The target was an ABM domain-containing protein from Coniochaeta.

Target sequence: MAIVDLTAALTLNPGKLKRLLEEFDSISKFVKANEPGVLRYELHRGLPEKNGGADIVIIREIYASEDAQKAHLETPQCQAFIKAMEEEKLCSDVKVVFTATKADLGFASRL

Starting antibody Fv, numbered sequentially along each chain: VH: EVQLVQSGAEVKKPGASVKVSCKASGYFFVLHLIYWVRQAPGQGLEWIGEIDIMDLEKNFNEKFKSRATLTVDTSTSTAYLELSSLRSEDTAVYYCARDRSGDYWGQGTLVTVSS VL: DIQMTQSPSSLSASVGDRVTITCKASQNVGSKLAWFQQKPGKAPKGLIRSASILESGVPSRFSGSGSGTDFTLTISSLQPEDFATYYCQQYYDVPLTFGQGTKVEIK

This is the structural model for those sequences.
Amino acid sequence: MAIVDLTAALTLNPGKLKRLLEEFDSISKFVKANEPGVLRYELHRGLPEKNGGADIVIIREIYASEDAQKAHLETPQCQAFIKAMEEEKLCSDVKVVFTATKADLGFASRL
Amino acid sequence: EVQLVQSGAEVKKPGASVKVSCKASGYFFVLHLIYWVRQAPGQGLEWIGEIDIMDLEKNFNEKFKSRATLTVDTSTSTAYLELSSLRSEDTAVYYCARDRSGDYWGQGTLVTVSS
Amino acid sequence: DIQMTQSPSSLSASVGDRVTITCKASQNVGSKLAWFQQKPGKAPKGLIRSASILESGVPSRFSGSGSGTDFTLTISSLQPEDFATYYCQQYYDVPLTFGQGTKVEIK
């Protein structure tokens, strides 16, 4: 089973950060409690003053398998998150990048 | 508002190919999947295959796997179905739909295959 | 492949009637079951996902229930615009498969 590692970059519309964080908090609690196949699921707030005024969040996601990633997408909770994001116009742009989990270069963390 | 708008009706001869487009709007195309279904006159719904836009993974009904090609153009938010080696039995309305649960559908594209 | 069997194949009903349509899967599909409405000459319209969750804009008179292999679509009080063909679909495993349809006609 191949590990799935992806990064989502969300560019927020003005005034939408609090609402996005509320929705992410809700889904991340569900994921932690119910989806052991989701190995990493975290959000990093961008710093607009360092990013040209852009309000960006980065979501890091690691799944134990393709099946785990697909199952996560199909949960009512994930569908509710996507629905909220689209209908409430939380974002002006969404990018998703898939990467290899292990690379020959660099190191993960000294933590 | 979510919309899937399909290309217009096609008339083809046996042995030809057809390419049907499905242009998506009102949502983030990369976060969803498109599947394709056909409906022959007076018949039920037959699933052809799907493409997950996020990772470009595809699955096909084995009946169509050798003749069906699924592609996307993310810059135009458009999905495509190409069906080759057409036969008269391929005469049907072809639909695209969003996600495996089929929550939104295109208006349909009539493909008529006749000699 | 997972075979989906609907019953009845057709039914006649009056405005205001309670209508029940069943769908049986040949193997366990959990709750990965959708219902669609199709009117003549039109594309199918999504009604229900996950066996029981109404799609946006679908009237509350529609409801779905069941899990595993046995599923039910209920229309609590049939309206004139509800005369159509209804399909179930499993999305537990590929190939995704549909029931044969249930035509609801005016009595």

All structures and binding outcomes reported here were predicted by computation, and none was measured.

The first candidate changed VH V to F at position 30, E to Y at 57 and D to Q at 99. It was predicted to bind more weakly than the starting design, which remained the incumbent. VH V30 and D99 had only grazed target V94 and Q79, while VH E57 had formed a salt bridge with target K70. No reliable pose emerged, so the loss could not be traced to one mutation.

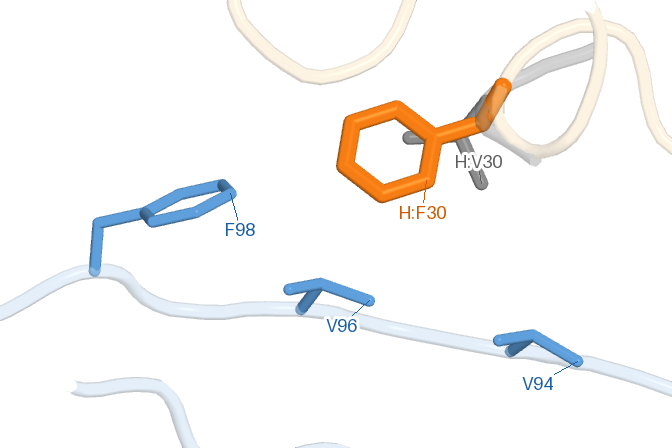
VH V30F near target V94, V96 and F98, with the old side chain gray, the new one orange and target residues blue. Here and below, any dashes link polar atoms that lie close in one sampled model; the text counts only contacts that most of the models share.

Mutating VH H to W at position 32 gave a predicted loss. The histidine had packed against target E86 and hydrogen-bonded to it. The bulkier tryptophan may have been unable to reproduce that geometry, although its placement was uncertain.

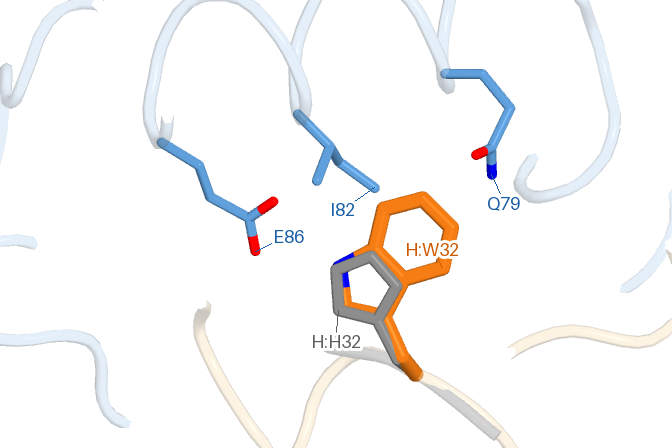
VH H32W, overlaid on the earlier pose, with target Q79, I82 and E86.

With VH M to P at position 54, computed binding went down. The flexible methionine had lain across a hydrophobic patch formed by target L73, V96 and F98. The complex could not be modelled confidently, but proline has less reach and may also have constrained CDR-H2.

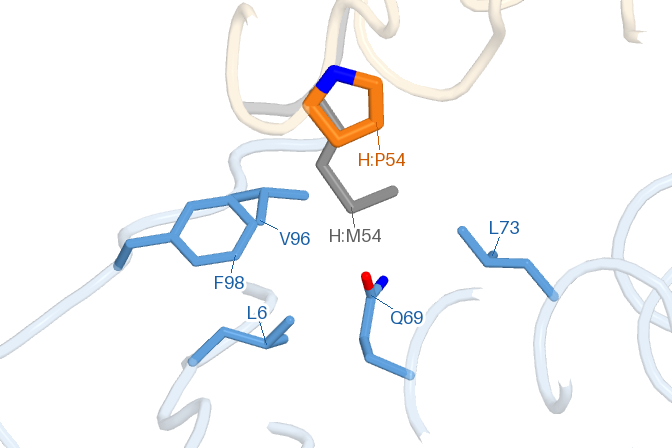
VH M54P, overlaid on the earlier pose, with target L73, V96 and F98.

The next candidate paired VH E to Q at position 57 with VL R to I at 49. It outperformed the incumbent in silico, and both mutations were kept. VH E57 had bridged to target K70 but also lay near the like charge of target E66. Glutamine gave up the bridge and hydrogen-bonded to E66, plausibly turning a repulsion into an attraction. VL position 49, in the framework, had no stable target contact before or after, though its contribution could not be excluded.

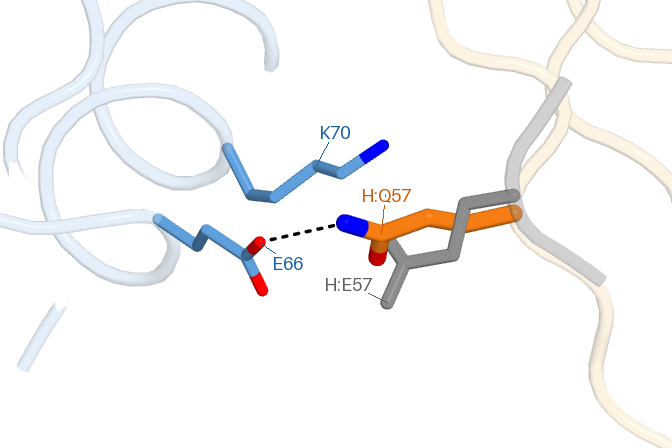
VH E57Q with target E66 and K70.

Combining VH Y to D at position 27, VH D to E at 99 and VL K to R at 32 produced a large predicted loss. VH Y27 had brushed target E86, VH D99 had brushed target Q79, and VL K32 had paired with target E74. Aspartate near E86 might have been repelled, but without a dependable pose the cause remained open.

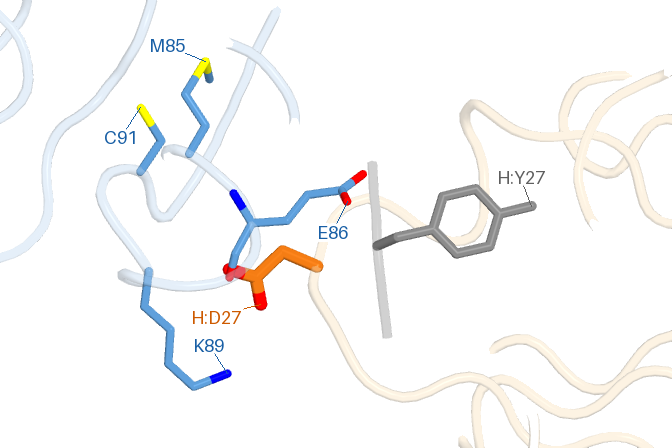
VH Y27D with target M85, E86, K89 and C91.

VH F to W at position 28 was predicted to impair binding. This CDR-H1 phenylalanine had packed against target M85, E86, C91, S92, D93 and V94, with a backbone hydrogen bond to E86. Tryptophan retained everything except M85, suggesting that the larger ring fitted poorly against that helical residue.

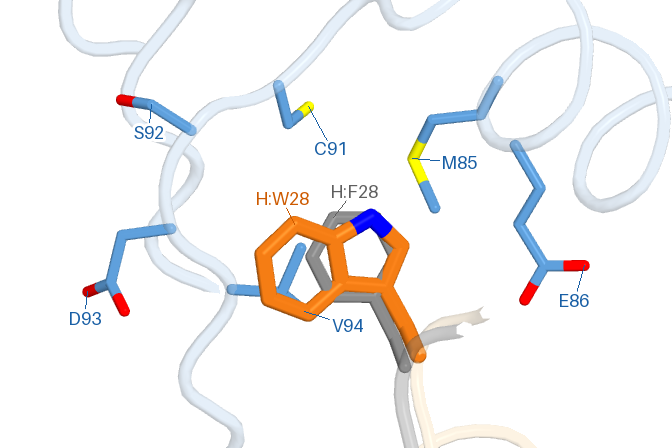
VH F28W with target M85, E86 and C91 through V94.

A smaller replacement, VH F to L at position 28, left computed binding essentially unchanged and was not adopted. Leucine released target C91, S92 and D93 but kept M85, E86, V94 and the backbone hydrogen bond. Contact with M85 thus appeared to matter more than coverage of the neighboring loop.

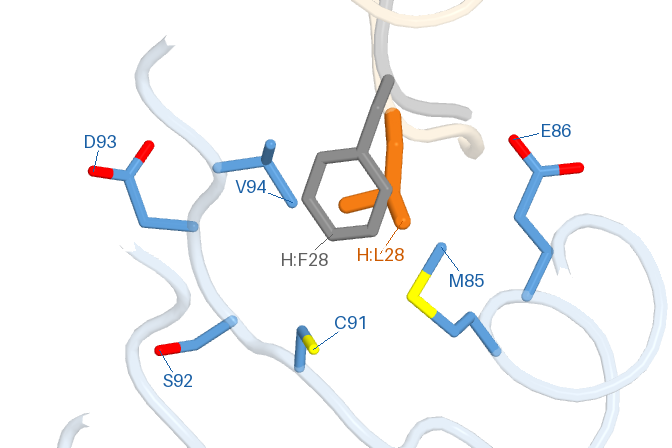
VH F28L with target M85, E86 and C91 through V94.

A candidate carrying VH F to K at position 28 and R to F at 100 was predicted to bind much more weakly. It put a charge where a ring had met target M85 and V94, and removed the arginine that had formed a salt bridge with target E74. Either could have been costly, and no trustworthy pose was obtained.

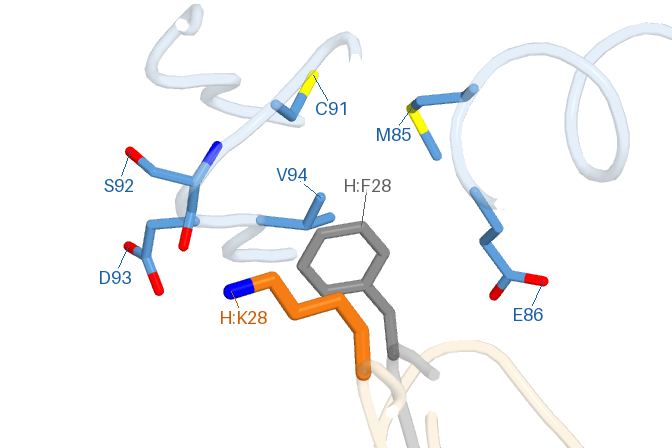
VH F28K, overlaid on the earlier pose, with target M85, E86, C91 and V94.

VH D to N at position 99 gave a predicted gain and was carried forward. The CDR-H3 aspartate had only skimmed target Q79, and asparagine made no persistent contact, so the contacts did not explain the result. Shedding a negative charge without adding bulk may have suited a site with several glutamates.

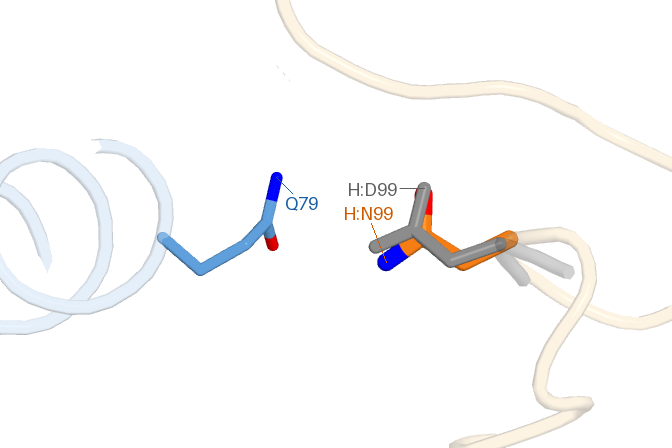
VH D99N with target Q79.

Computed binding fell sharply with VH F to I at position 28, D to Q at 52 and Q to L at 57. These mutations replaced the ring against target M85 and V94, the salt bridge to target K70 and the hydrogen bond to target E66, respectively. The pose was too uncertain to separate their effects.

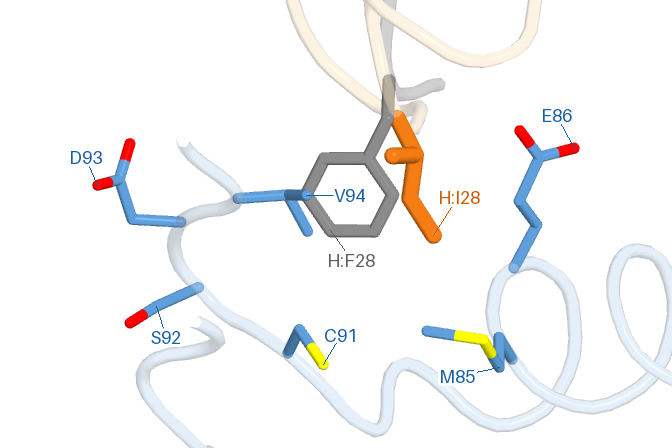
VH F28I with target M85, E86, C91 and V94.

VH L to F at position 31 was predicted to impair binding severely. Leucine had packed on target V94, and phenylalanine added I82 and M85. Elsewhere, VH E1 gained a salt bridge with target K89, but VH F28 lost target S92 and VH M54 lost target L73 and V96. The larger ring may have improved its own packing at the expense of the CDR-H2 anchor.

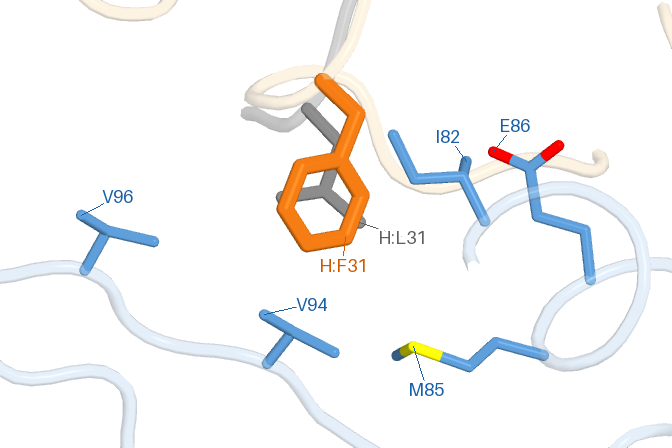
VH L31F with target I82, M85 and V94.

Changing VL K to N at position 32 yielded a candidate that underperformed in silico. The shorter, neutral side chain lost the salt bridge to target E74 and found no other partner. Packing of VH V30 on target V96 and VH H32 on target E86 also disappeared, suggesting that the lysine had helped to seat this version of the Fv.

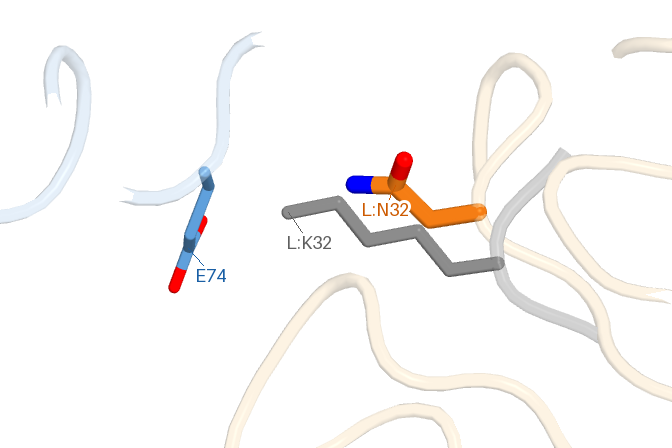
VL K32N with target E74.

VH F to L at position 28, together with V to L at 30, brought a large predicted loss. Leucine at 28 had been tolerated alone, which cast suspicion on position 30, where valine packed against target V96. A longer side chain may have crowded that strand, though no reliable pose was available to show it.

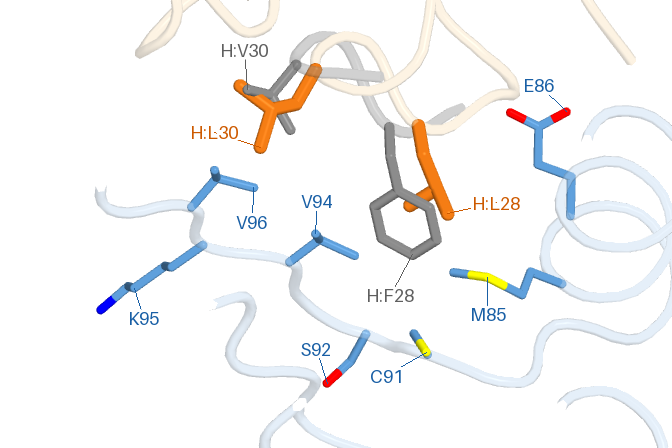
VH F28L and V30L with target M85, E86, V94 and V96.

With VH Y to F at position 27 and L to M at 31, computed binding dropped steeply. The original residues had packed on target E86 and V94, respectively. Both mutations were chemically conservative, and the uncertain model offered no explanation.

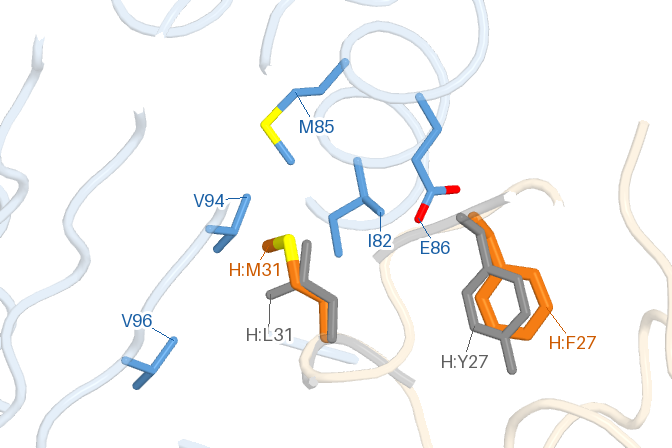
VH Y27F and L31M with target I82, M85, E86 and V94.

Another candidate joined VH F to L at position 28, L to F at 31 and D to N at 52. It was predicted to bind more tightly and became the incumbent. VH L28 held target M85, E86 and V94, while VH F31 packed on target I82, M85 and V94, this time without VH M54 losing its patch. VH N52 made no lasting contact, so the salt bridge to target K70 was gone, as were those from VH R98 to target E86 and VL K32 to target E74. Since leucine at 28 had been neutral alone and phenylalanine at 31 strongly unfavorable, the gain appeared to depend on context. The smaller residue at 28 may have made room for the ring, but the role of N52 was not isolated.

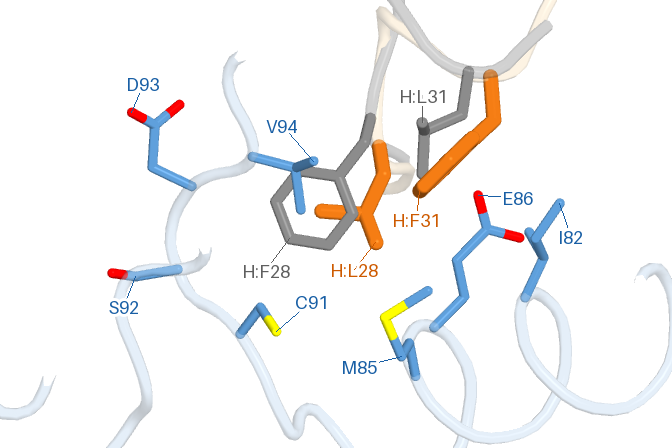
VH F28L and L31F with target I82, M85, E86 and V94.

Introducing VH M to R at position 54 and Q to R at 57 caused a large predicted loss. VH R57 packed on target E66 and K70 and hydrogen-bonded to the E66 backbone, where glutamine had by then made only glancing contact. VH R54, however, kept only target L73 from the hydrophobic patch. The pose shifted, bringing VH L56 onto target F98 and moving VH L28 from target M85 and E86 to D93. A charged group probably suited the patch poorly, although the mutations were not tested separately.

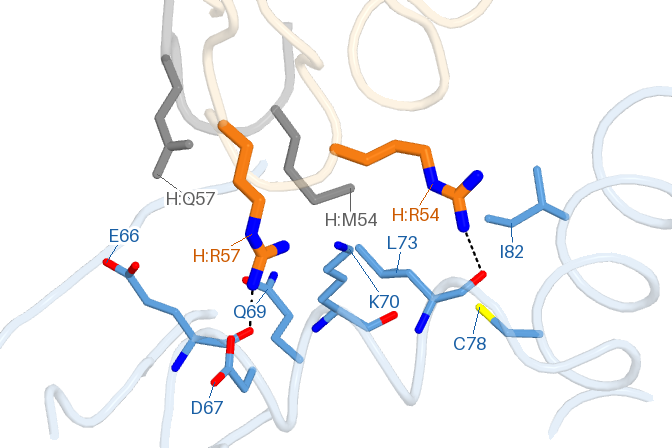
VH M54R and Q57R with target E66, Q69, K70 and L73.

The candidate with VH N to K at position 52 was predicted to bind far more weakly. Asparagine had made no stable contact, and lysine merely grazed target L73. VH L28 again left target M85 and E86, losing its backbone hydrogen bond, and new contacts such as VH T74 to the backbone of target V96 did not compensate. A long, positive side chain near target K70 may have displaced the Fv.

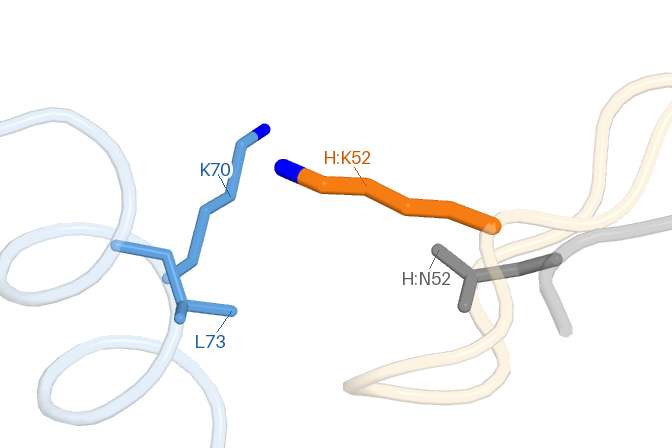
VH N52K with target K70 and L73.

VH F to L at position 31, combined with D to G at 55, greatly underperformed in silico. Leucine still reached target I82, M85 and V94. Glycine removed a like charge near target E66 but reduced packing on target F98 to a light touch. Although VH Q57 gained a hydrogen bond to target Q69, VH M54 lost F98 and VH L28 lost M85. Loosening of both hydrophobic contacts was a plausible cause, attributable to neither mutation alone.

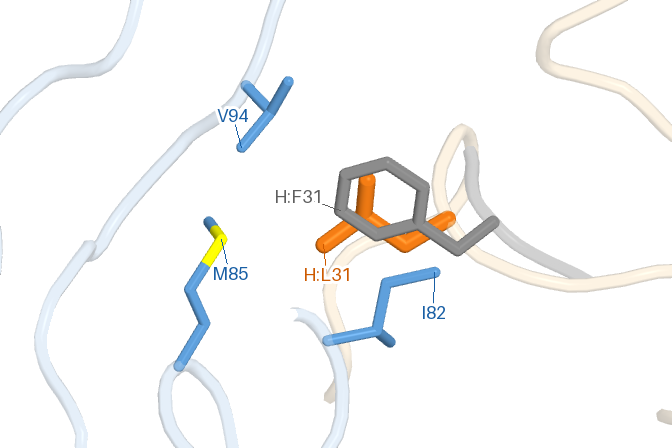
VH F31L with target I82, M85 and V94.

The best design therefore carried VH F28L, L31F, D52N, E57Q and D99N, plus VL R49I. It was predicted to bind far more tightly than the starting design, with moderate confidence in its interface.

Final sequence: VH: EVQLVQSGAEVKKPGASVKVSCKASGYLFVFHLIYWVRQAPGQGLEWIGEINIMDLQKNFNEKFKSRATLTVDTSTSTAYLELSSLRSEDTAVYYCARNRSGDYWGQGTLVTVSS VL: DIQMTQSPSSLSASVGDRVTITCKASQNVGSKLAWFQQKPGKAPKGLIISASILESGVPSRFSGSGSGTDFTLTISSLQPEDFATYYCQQYYDVPLTFGQGTKVEIK

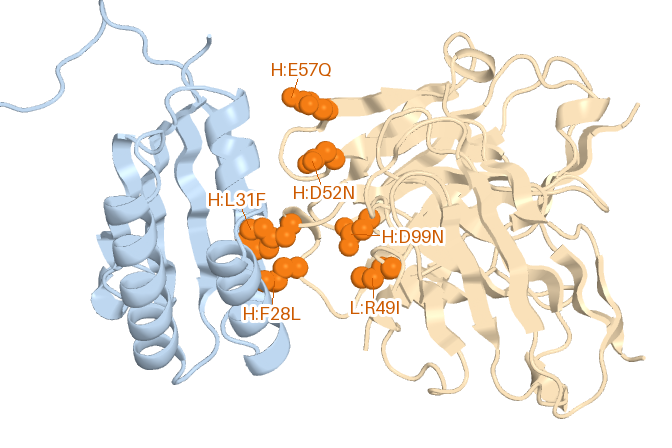
The final complex, with the target pale blue, the binder pale orange and side chains that differ from the start as orange spheres.

Overall, the predictions favored hydrophobic packing on adjoining parts of the target. In CDR-H1, VH L28 and F31 together covered target I82, M85 and V94, and the compact VH V30 met target V94 and V96. Target E86 was held by hydrogen bonds from VH H32 and the backbone at VH position 28. In CDR-H2, the flexible, nonpolar VH M54 spanned target L73, V96 and F98, with VH D55 also against F98. Neutral amides at VH positions 52, 57 and 99 were preferred in the best design, and salt bridges appeared dispensable there, although removing VL K32 had earlier been unfavorable. The predictions argued against tryptophan at VH 28 or 32, phenylalanine at both VH 28 and 31 in the background tested, proline at VH 54, lysine at VH 52, and paired arginines at VH 54 and 57.